Editing a minibinder against a Mytilus C-type lectin domain-containing protein

The target is a C-type lectin domain-containing protein from Mytilus.

Target sequence, possibly a single domain: MFGLHQFTVLVVICYLFGSASSRSCGDGWVERYGRCYHFSRFSTHFFAAMYYCKRIGGALVEIDGSHEYLTVTNLAKAIYFPDFFIGLTDIYSKGVWLKAKSLDFQRYFKWSPGEPSYGDQDCVQVYRFDSKMDNVRCTKNRHFVCEK

Starting binder sequence: NEFEELLEELKSNPEKAEEILKKYIELARKHFSSPDVVRFLLFQAAAEADVDVETVQKVWEEVMEAIKKQ

Backbone model:
């Protein structure tokens, strides 16, 4: 009889914690460490990616430090996610990297070797092969990650 | 300010979305020379006003094509 009681308690605990976590982010979002992430099902240019994130209640992901970066990149690796935009750009002033929604200065970086590159490459992607940051033209089509 | 007025007009007049988006581009181009900054502001406004992405993309392409053909 102890086995049935323990199973009932475990089922209730899993139900309560699992349900609470899922409902706080909503359908189509993954919760990790109190944040919600959405991994896009399609690719588009940076401006439309920003648009789509806003329409689903979020913004392009803004990386606050190494812990969040590893969280996002480990999730991306687990699903074989393609190259993706993050909320990081220097379109207002070349070489001045800003978070796309908040317009705060970006402090954490993880550039691929040889990046950032010259030219009109003002938008930041995560490159799937090394999970590092790479600047590309904002008109390139990439998948994207939203946060809320 | 003028951006907020156009944004409110866009929200209130969805049937005129293309006309209002064109005014928004012209206003943004008075303040910013970079097409990428103008495009960023336009798509942000469209998202805020619930204008579908196909409409805002169409308007952007029409305005940019017209500028190239001067």
């Amino acid at each position: 009889m102890f086995g049935l009681h323990q199973f009932t308690v475990l089922v209730v605990i899993c139900y309560l914690f699992g349900s609470a976590s899922s409902r706080s982010c909503g359908d189509g979002w993954v919760e990790r460490y109190g944040r919600c992430y959405h991994f896009s099902r399609f690719s588009t240019h940076f401006f439309a990616a920003m648009y789509y994130c806003k329409r689903i209640g979020g913004a392009l992901v803004e990386i606050d430090g190494s812990h969040e970066y590893l969280t996002v990149t480990n999730l991306a690796k687990a699903i074989y996610f393609p190259d993706f935009f993050i909320g990081l750009t220097d379109i207002y002033s070349k070489g001045v990297w800003l978070k796309a929604k908040s317009l705060d200065f970006q402090r954490y970086f993880k550039w691929s070797p040889g990046e950032p590159s010259y030219g009109d490459q003002d938008c930041v992607q995560v490159y799937r092969f090394d999970s590092k940051m790479d600047n590309v033209r904002c008109t390139k089509n990439r998948h994207f990650v939203c946060e809320k | 300010n003028e951006f907020e007025e156009l944004l409110e007009e866009l929200k209130s007049n969805p049937e005129k979305a293309e006309e209002i988006l064109k005014k928004y581009i012209e206003l943004a181009r008075k303040h910013f020379s970079s097409p990428d900054v103008v495009r960023f502001l336009l798509f942000q406004a469209a998202a805020e006003a619930d204008v579908d992405v196909e409409t805002v993309q169409k308007v952007w392409e029409e305005v940019m094509e017209a500028i190239k053909k001067q």

Every structure and outcome described here comes from computational prediction, and none has been measured.

Step 1. The binder edits Leu21Met and Asp36Asn give a better predicted binder than the start. Asp36, on helix 3, lies against target Phe47 with its negative charge near target Asp122. The similarly sized but neutral Asn36 keeps Phe47 and also reaches target Ile91. Position 21, on helix 2, has no consistent target contact, so relief of repulsion is the likelier explanation, though the edits are not separated. This design becomes the running best.

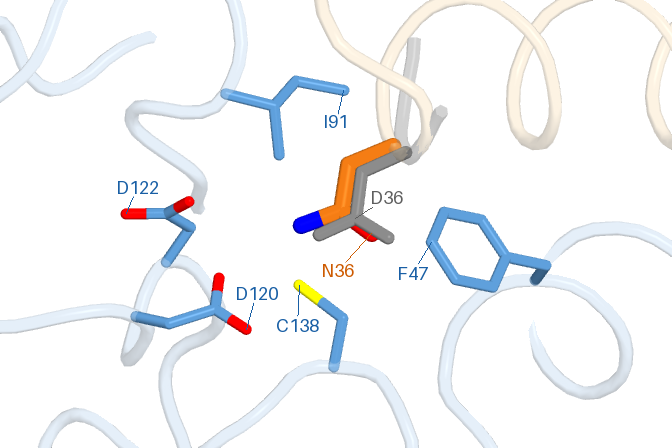
Binder edit Asp36Asn, with the old side chain in gray, the new one in orange, and target residues including Phe47, Ile91 and Asp122 in blue. Here and below, any dashes link polar atoms that lie close in one sampled model; a bond that most other predictions lack is treated as absent in the text.

Step 2. With Val37Thr and Ala47Gly, the design comes out far behind the running best in the prediction. Thr37 keeps valine's contacts with target Ile91 and Tyr92 and adds a hydrogen bond to the Ile91 backbone. Binder Ala47 nestles against target Tyr51, Lys54 and Arg55, whereas glycine only grazes Tyr51 and Lys54. Lost packing and glycine's tendency to loosen a helix may outweigh the new contacts. Neither edit is kept.

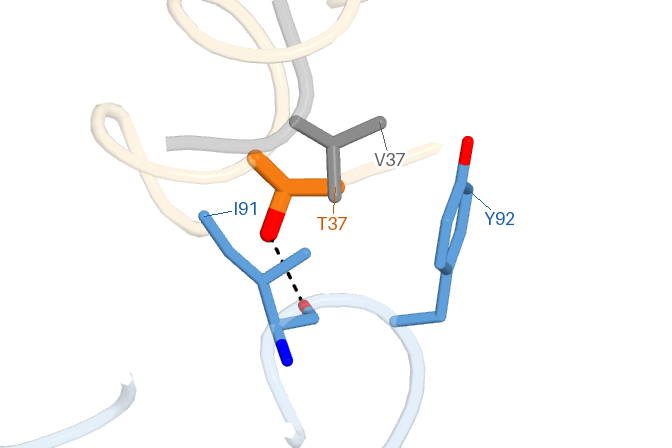
Binder edit Val37Thr beside target Ile91 and Tyr92.

Step 3. The pair Asn13His and Arg39Phe is predicted to be harmless, with no clear gain. Loop position 13 has no regular target partner in either form. Arg39 hydrogen-bonds to target His45 and leans on target Phe47, while Phe39 keeps only the Phe47 contact. The bond may be dispensable, or offset by new hydrogen bonds from the binder backbone at positions 50 and 51 to target Arg55. The running best is unchanged.

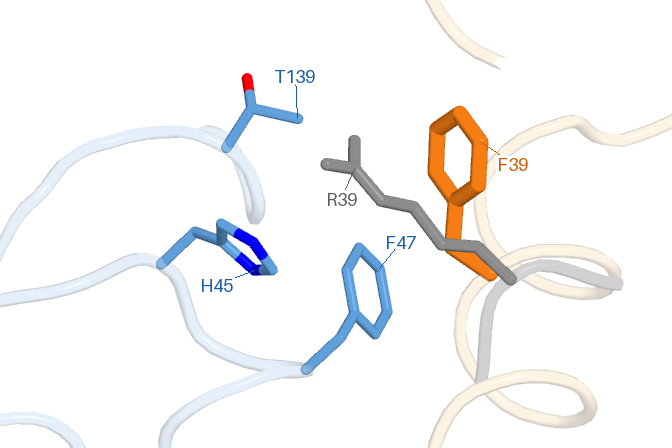
Binder edit Arg39Phe with target His45, Phe47 and Thr139.

Step 4. Asn36Met and Ala47Leu make a much poorer predicted binder and are discarded. The variant cannot be placed reliably on the target, so its contacts are unknown. Leucine may be too bulky where alanine fits against target Tyr51, Lys54 and Arg55, although the longer methionine beside target Phe47 and Ile91 could also contribute.

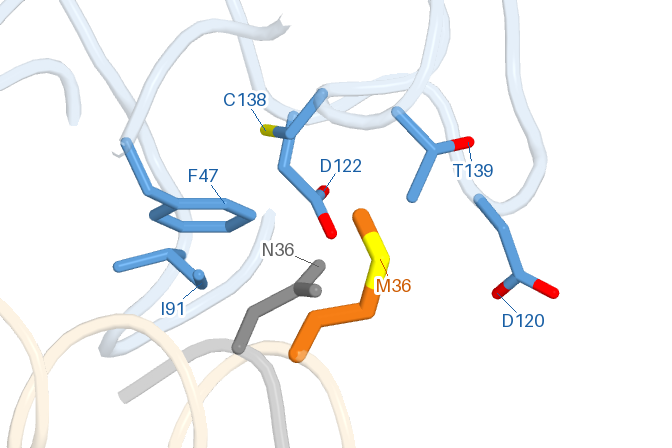
Binder edit Asn36Met near target Phe47, Ile91, Asp120 and Asp122.

Step 5. After Asn36Asp and Arg39Gln, predicted affinity decreases. Asp36 keeps asparagine's packing but returns a negative charge to the vicinity of target Asp122. Gln39 stays on target Phe47 and loses the hydrogen bond to target His45. Since that bond disappears without net cost in step 3, renewed repulsion is the more plausible cause. The running best retains Asn36 and Arg39.

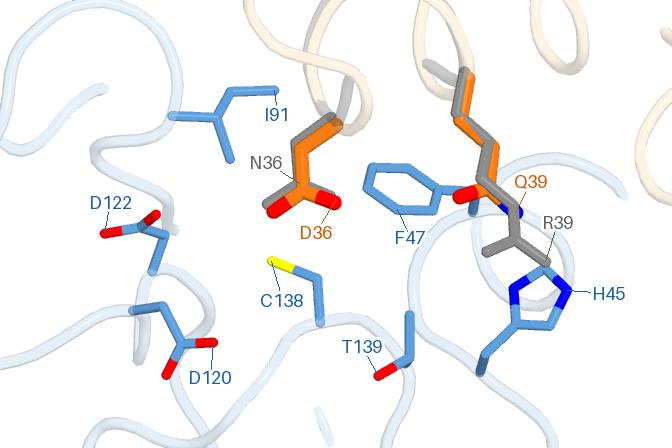
Binder edits Asn36Asp and Arg39Gln with target His45, Phe47, Ile91 and Asp122.

Step 6. Together, Val37Leu and Phe40Ala are predicted to be harmful. Leu37 meets target Ile91 and Tyr92 just as valine does. Binder Phe40 covers a hydrophobic patch formed by target Phe46, Phe47, Met50, Ile91 and Ala100, of which alanine reaches only Phe47. Leaving much of that patch uncovered probably explains the decline, and both edits are dropped.

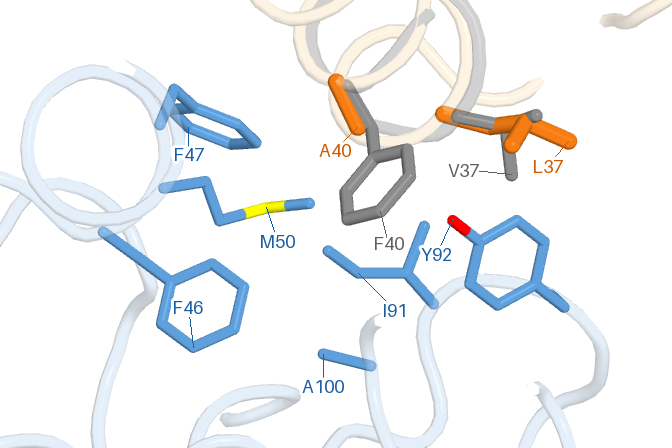
Binder edits Phe40Ala and Val37Leu against target Phe46, Phe47, Met50, Ile91, Tyr92 and Ala100.

Step 7. Phe43Arg and Val53Phe put the design far behind in the prediction, with no dependable bound arrangement. In the running best, which stands, Phe43 rests on target His45, Phe47 and Ala48, and Val53 on helix 4 sits against target Tyr51 and Tyr52. A charge on the largely nonpolar first surface, or a large ring crowding the second, could disrupt the fit.

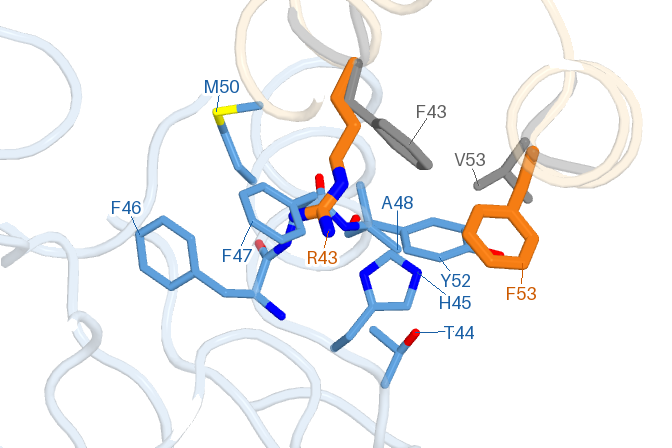
Binder edits Phe43Arg and Val53Phe, overlaid on the earlier design's pose, with target His45, Phe47, Ala48 and Tyr52.

Step 8. With Phe40Asp and Phe43Tyr, predicted affinity decreases sharply, and the binder's position becomes uncertain. Aspartate would bring a carboxylate into the hydrophobic patch around target Phe46 and Met50, where shedding its water should be costly. Tyrosine preserves the ring at position 43 but adds a hydroxyl that needs room and a partner. Their effects cannot be separated, and neither is kept.

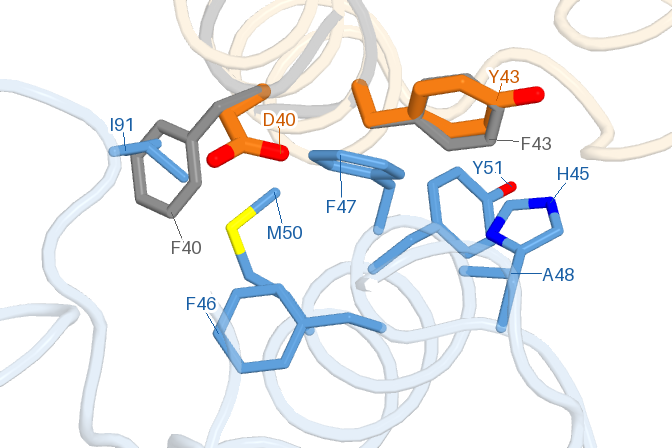
Binder edits Phe40Asp and Phe43Tyr, superimposed on the earlier pose, with target His45, Phe46, Phe47, Met50 and Ile91.

Step 9. The combination of Phe43Thr and Ala47Glu is predicted to be very harmful and yields no trustworthy complex. Threonine is unlikely to match the ring's coverage of target His45, Phe47 and Ala48. Glutamate might seem suited to target Lys54 and Arg55, but it may not fit the space that alanine occupies. The running best stays.

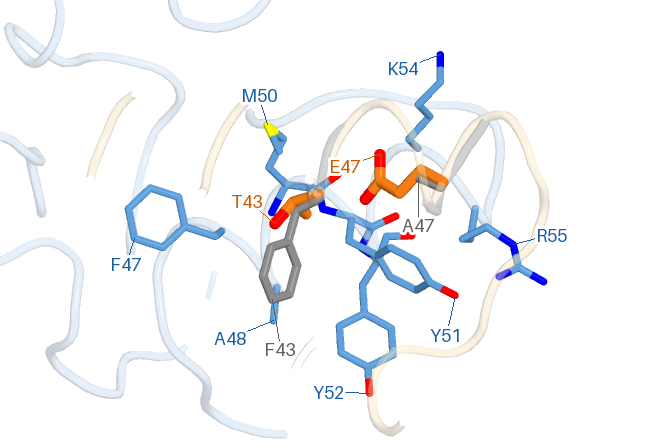
Binder edits Phe43Thr and Ala47Glu, laid over the earlier pose, with target Phe47, Ala48, Tyr51, Lys54 and Arg55.

Step 10. The variant carrying Tyr24Phe and Glu54Lys is a poorer predicted binder and is set aside. Neither binder position, on helices 2 and 4 respectively, touches the target consistently before or after editing. The contacts do not explain this result.

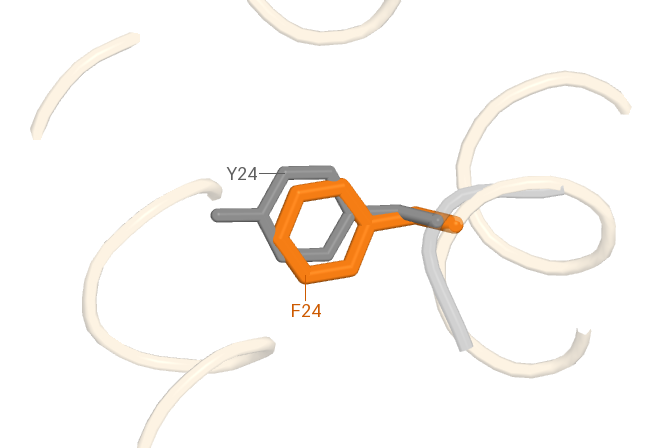
Binder edit Tyr24Phe, with no target residue near enough to draw.

Step 11. Asn36Leu and Trp60Lys come out far behind in the prediction, leaving no reliable contacts to inspect. Leucine removes a polar amide beside target Phe47 and Ile91, close to acidic target residues. Binder Trp60 has no lasting target contact, but its large ring may support the helical bundle in a way that lysine cannot. Both edits are dropped.

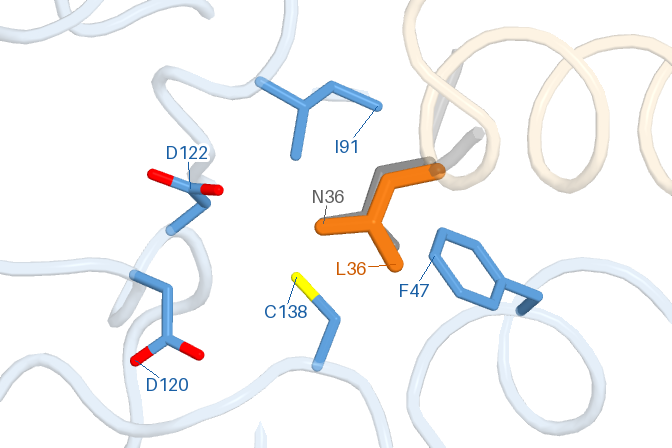
Binder edit Asn36Leu among target Phe47, Ile91, Asp120 and Asp122.

Step 12. Phe43Met and Asp52Met produce a much poorer predicted binder whose placement is unresolved. Binder Asp52, in the loop before helix 4, only brushes target Tyr51, though it may help shape that loop. At position 43, flexible methionine may be an inadequate substitute for a flat ring against target His45 and Phe47, despite being hydrophobic. Neither edit is carried forward.

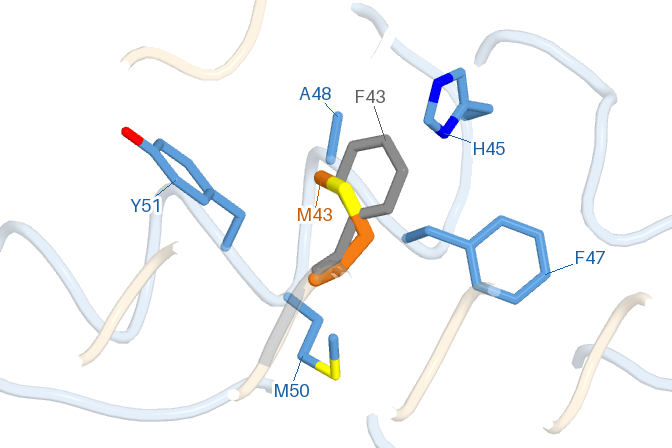
Binder edit Phe43Met, overlaid on the earlier pose, beside target His45, Phe47 and Ala48.

Step 13. With Ala47Ser and Val53Ala, predicted affinity decreases greatly. Ser47 still meets target Tyr51 and Lys54 but loses Arg55. Ala53 preserves the backbone hydrogen bond to target Tyr51 while giving up valine's packing against Tyr51 and Tyr52. Binder Phe40 also loses target Phe46 and Ala100 and gains Tyr92, suggesting that reduced nonpolar contact around Tyr51 shifts the wider interface. The running best is retained.

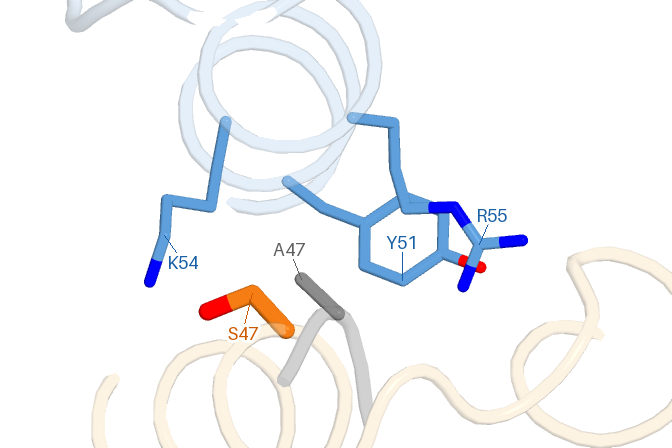
Binder edit Ala47Ser facing target Tyr51, Lys54 and Arg55.

Step 14. Asn36Arg and Phe43Leu are jointly predicted to be very harmful, and no credible binding geometry emerges. Arginine could in principle pair with target Asp122, but it is much longer than the asparagine beside target Phe47 and Ile91. Leucine removes the aromatic face at position 43, which may matter as much or more. Both edits are discarded.

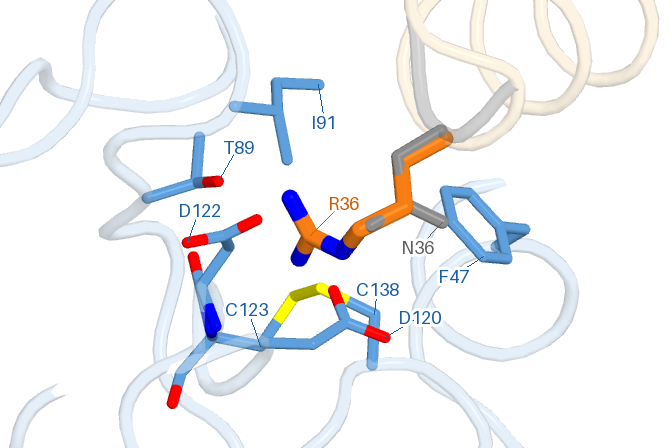
Binder edit Asn36Arg, superimposed on the earlier pose, with target Phe47, Ile91, Asp120 and Asp122.

Step 15. The design with Ala47Leu and Glu48Tyr comes out far behind in the prediction and has no well-defined place on the target. Tyrosine cannot reproduce the salt bridge from binder Glu48 to target Lys54. Leu47 accompanies a large decline here as in step 4, which supports crowding at that position without proving it. The running best remains the step 1 design.

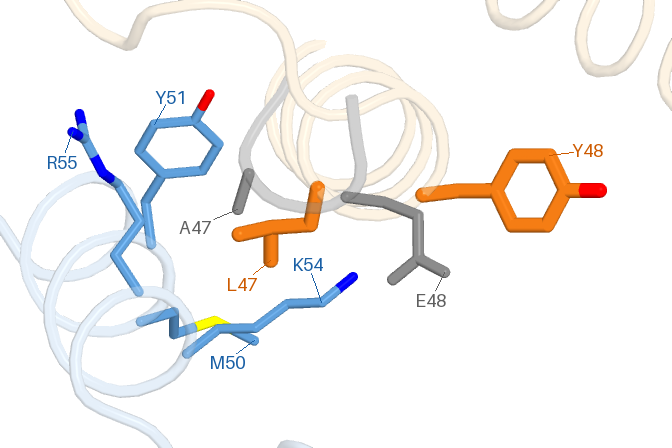
Binder edits Ala47Leu and Glu48Tyr with target Met50, Tyr51, Lys54 and Arg55.

Step 16. With Gln44Asp and Asp50Glu, predicted affinity increases. Gln44 only skims target Met50 and Lys54, whereas Asp44 forms a salt bridge to Lys54 alongside binder Glu48. In the loop, Glu50 stays against target Arg55 but lacks the salt bridge made by Asp50. The new pairing with Lys54 is a plausible source of the gain, although neither edit is tested alone. Both enter the new running best.

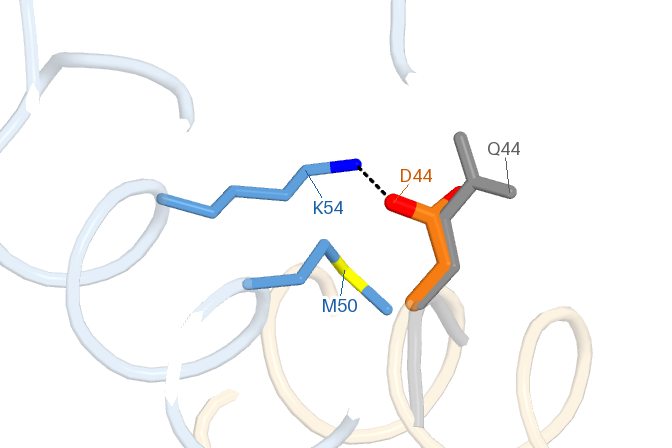
Binder edit Gln44Asp next to target Met50 and Lys54.

Step 17. Asp44Phe and Glu50Asp give a poorer predicted binder than the new running best. Phe44 lies against target Met50 and Lys54 in place of the salt bridge, and binder Ala46 loses contact with target Tyr51. Asp50 regains its bridge to target Arg55, evidently without making up the difference. Charge pairing seems to suit position 44 better than nonpolar bulk, and the edits are not kept.

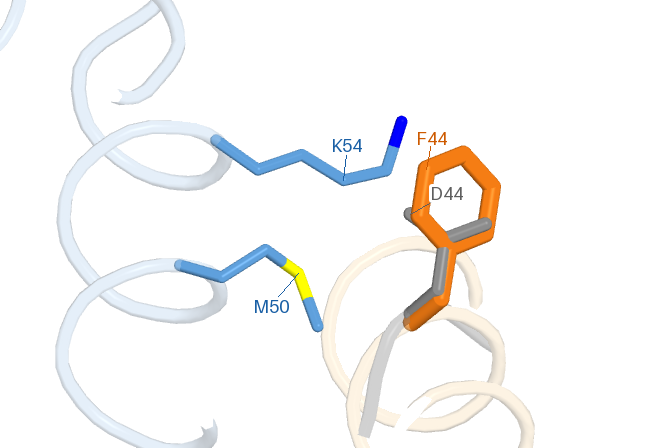
Binder edit Asp44Phe next to target Met50 and Lys54.

Step 18. The pair Glu48Leu and Glu50Arg is predicted to be harmful. Leu48 still touches target Lys54 but cannot form glutamate's salt bridge. Arg50 remains against target Arg55, now setting positive charge beside positive charge. Both edits reduce the charge complementarity with this basic part of the target, the probable reason for the decline, and neither is adopted.

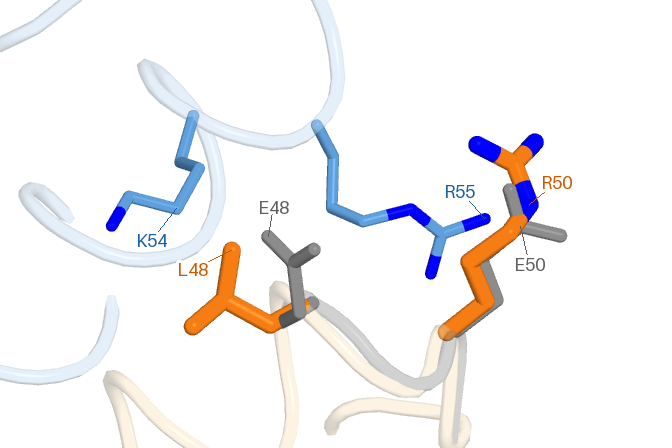
Binder edits Glu48Leu and Glu50Arg opposite target Lys54 and Arg55.

The overall best is the step 16 design, which carries Leu21Met, Asp36Asn, Gln44Asp and Asp50Glu. It is a far better predicted binder than the start, and its interface is modelled with confidence.

Final binder sequence: NEFEELLEELKSNPEKAEEIMKKYIELARKHFSSPNVVRFLLFDAAAEAEVDVETVQKVWEEVMEAIKKQ

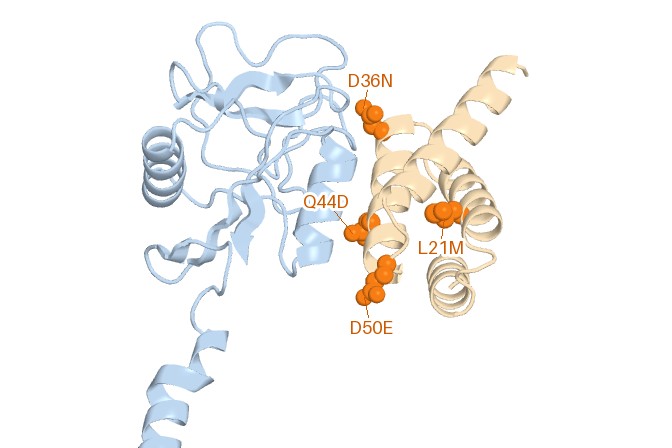
The whole final complex, with the target in pale blue, the binder in pale orange, and side chains that differ from the start as orange spheres.

For this target, the predictions favor a binder that lays a hydrophobic face of helix 3 across the region around target Phe47, supported by the following loop and helix 4. Binder Phe40 covers the main nonpolar patch, Phe43 rests on target His45, Phe47 and Ala48, and Val37 meets target Ile91 and Tyr92. Around target Tyr51, the favored binder residues are compact and nonpolar: alanine at 47 and valine at 53, with backbone hydrogen bonds from positions 51 and 53. Every variant that replaces binder Phe40, Phe43, Ala47 or Val53 comes out behind in the prediction, though always in company with another edit.

At the edges, the predictions favor attention to the target's charges. That means neutral Asn36 near target Asp122, and acidic side chains at binder positions 44, 48 and 50 facing target Lys54 and Arg55. Binder position 39 appears more tolerant, at least of phenylalanine. The changes to avoid in the binder are negative charge at 36 or 40, positive charge at 50, loss of the acids that pair with target Lys54, replacement of either central phenylalanine, and larger or smaller side chains at 47 and 53.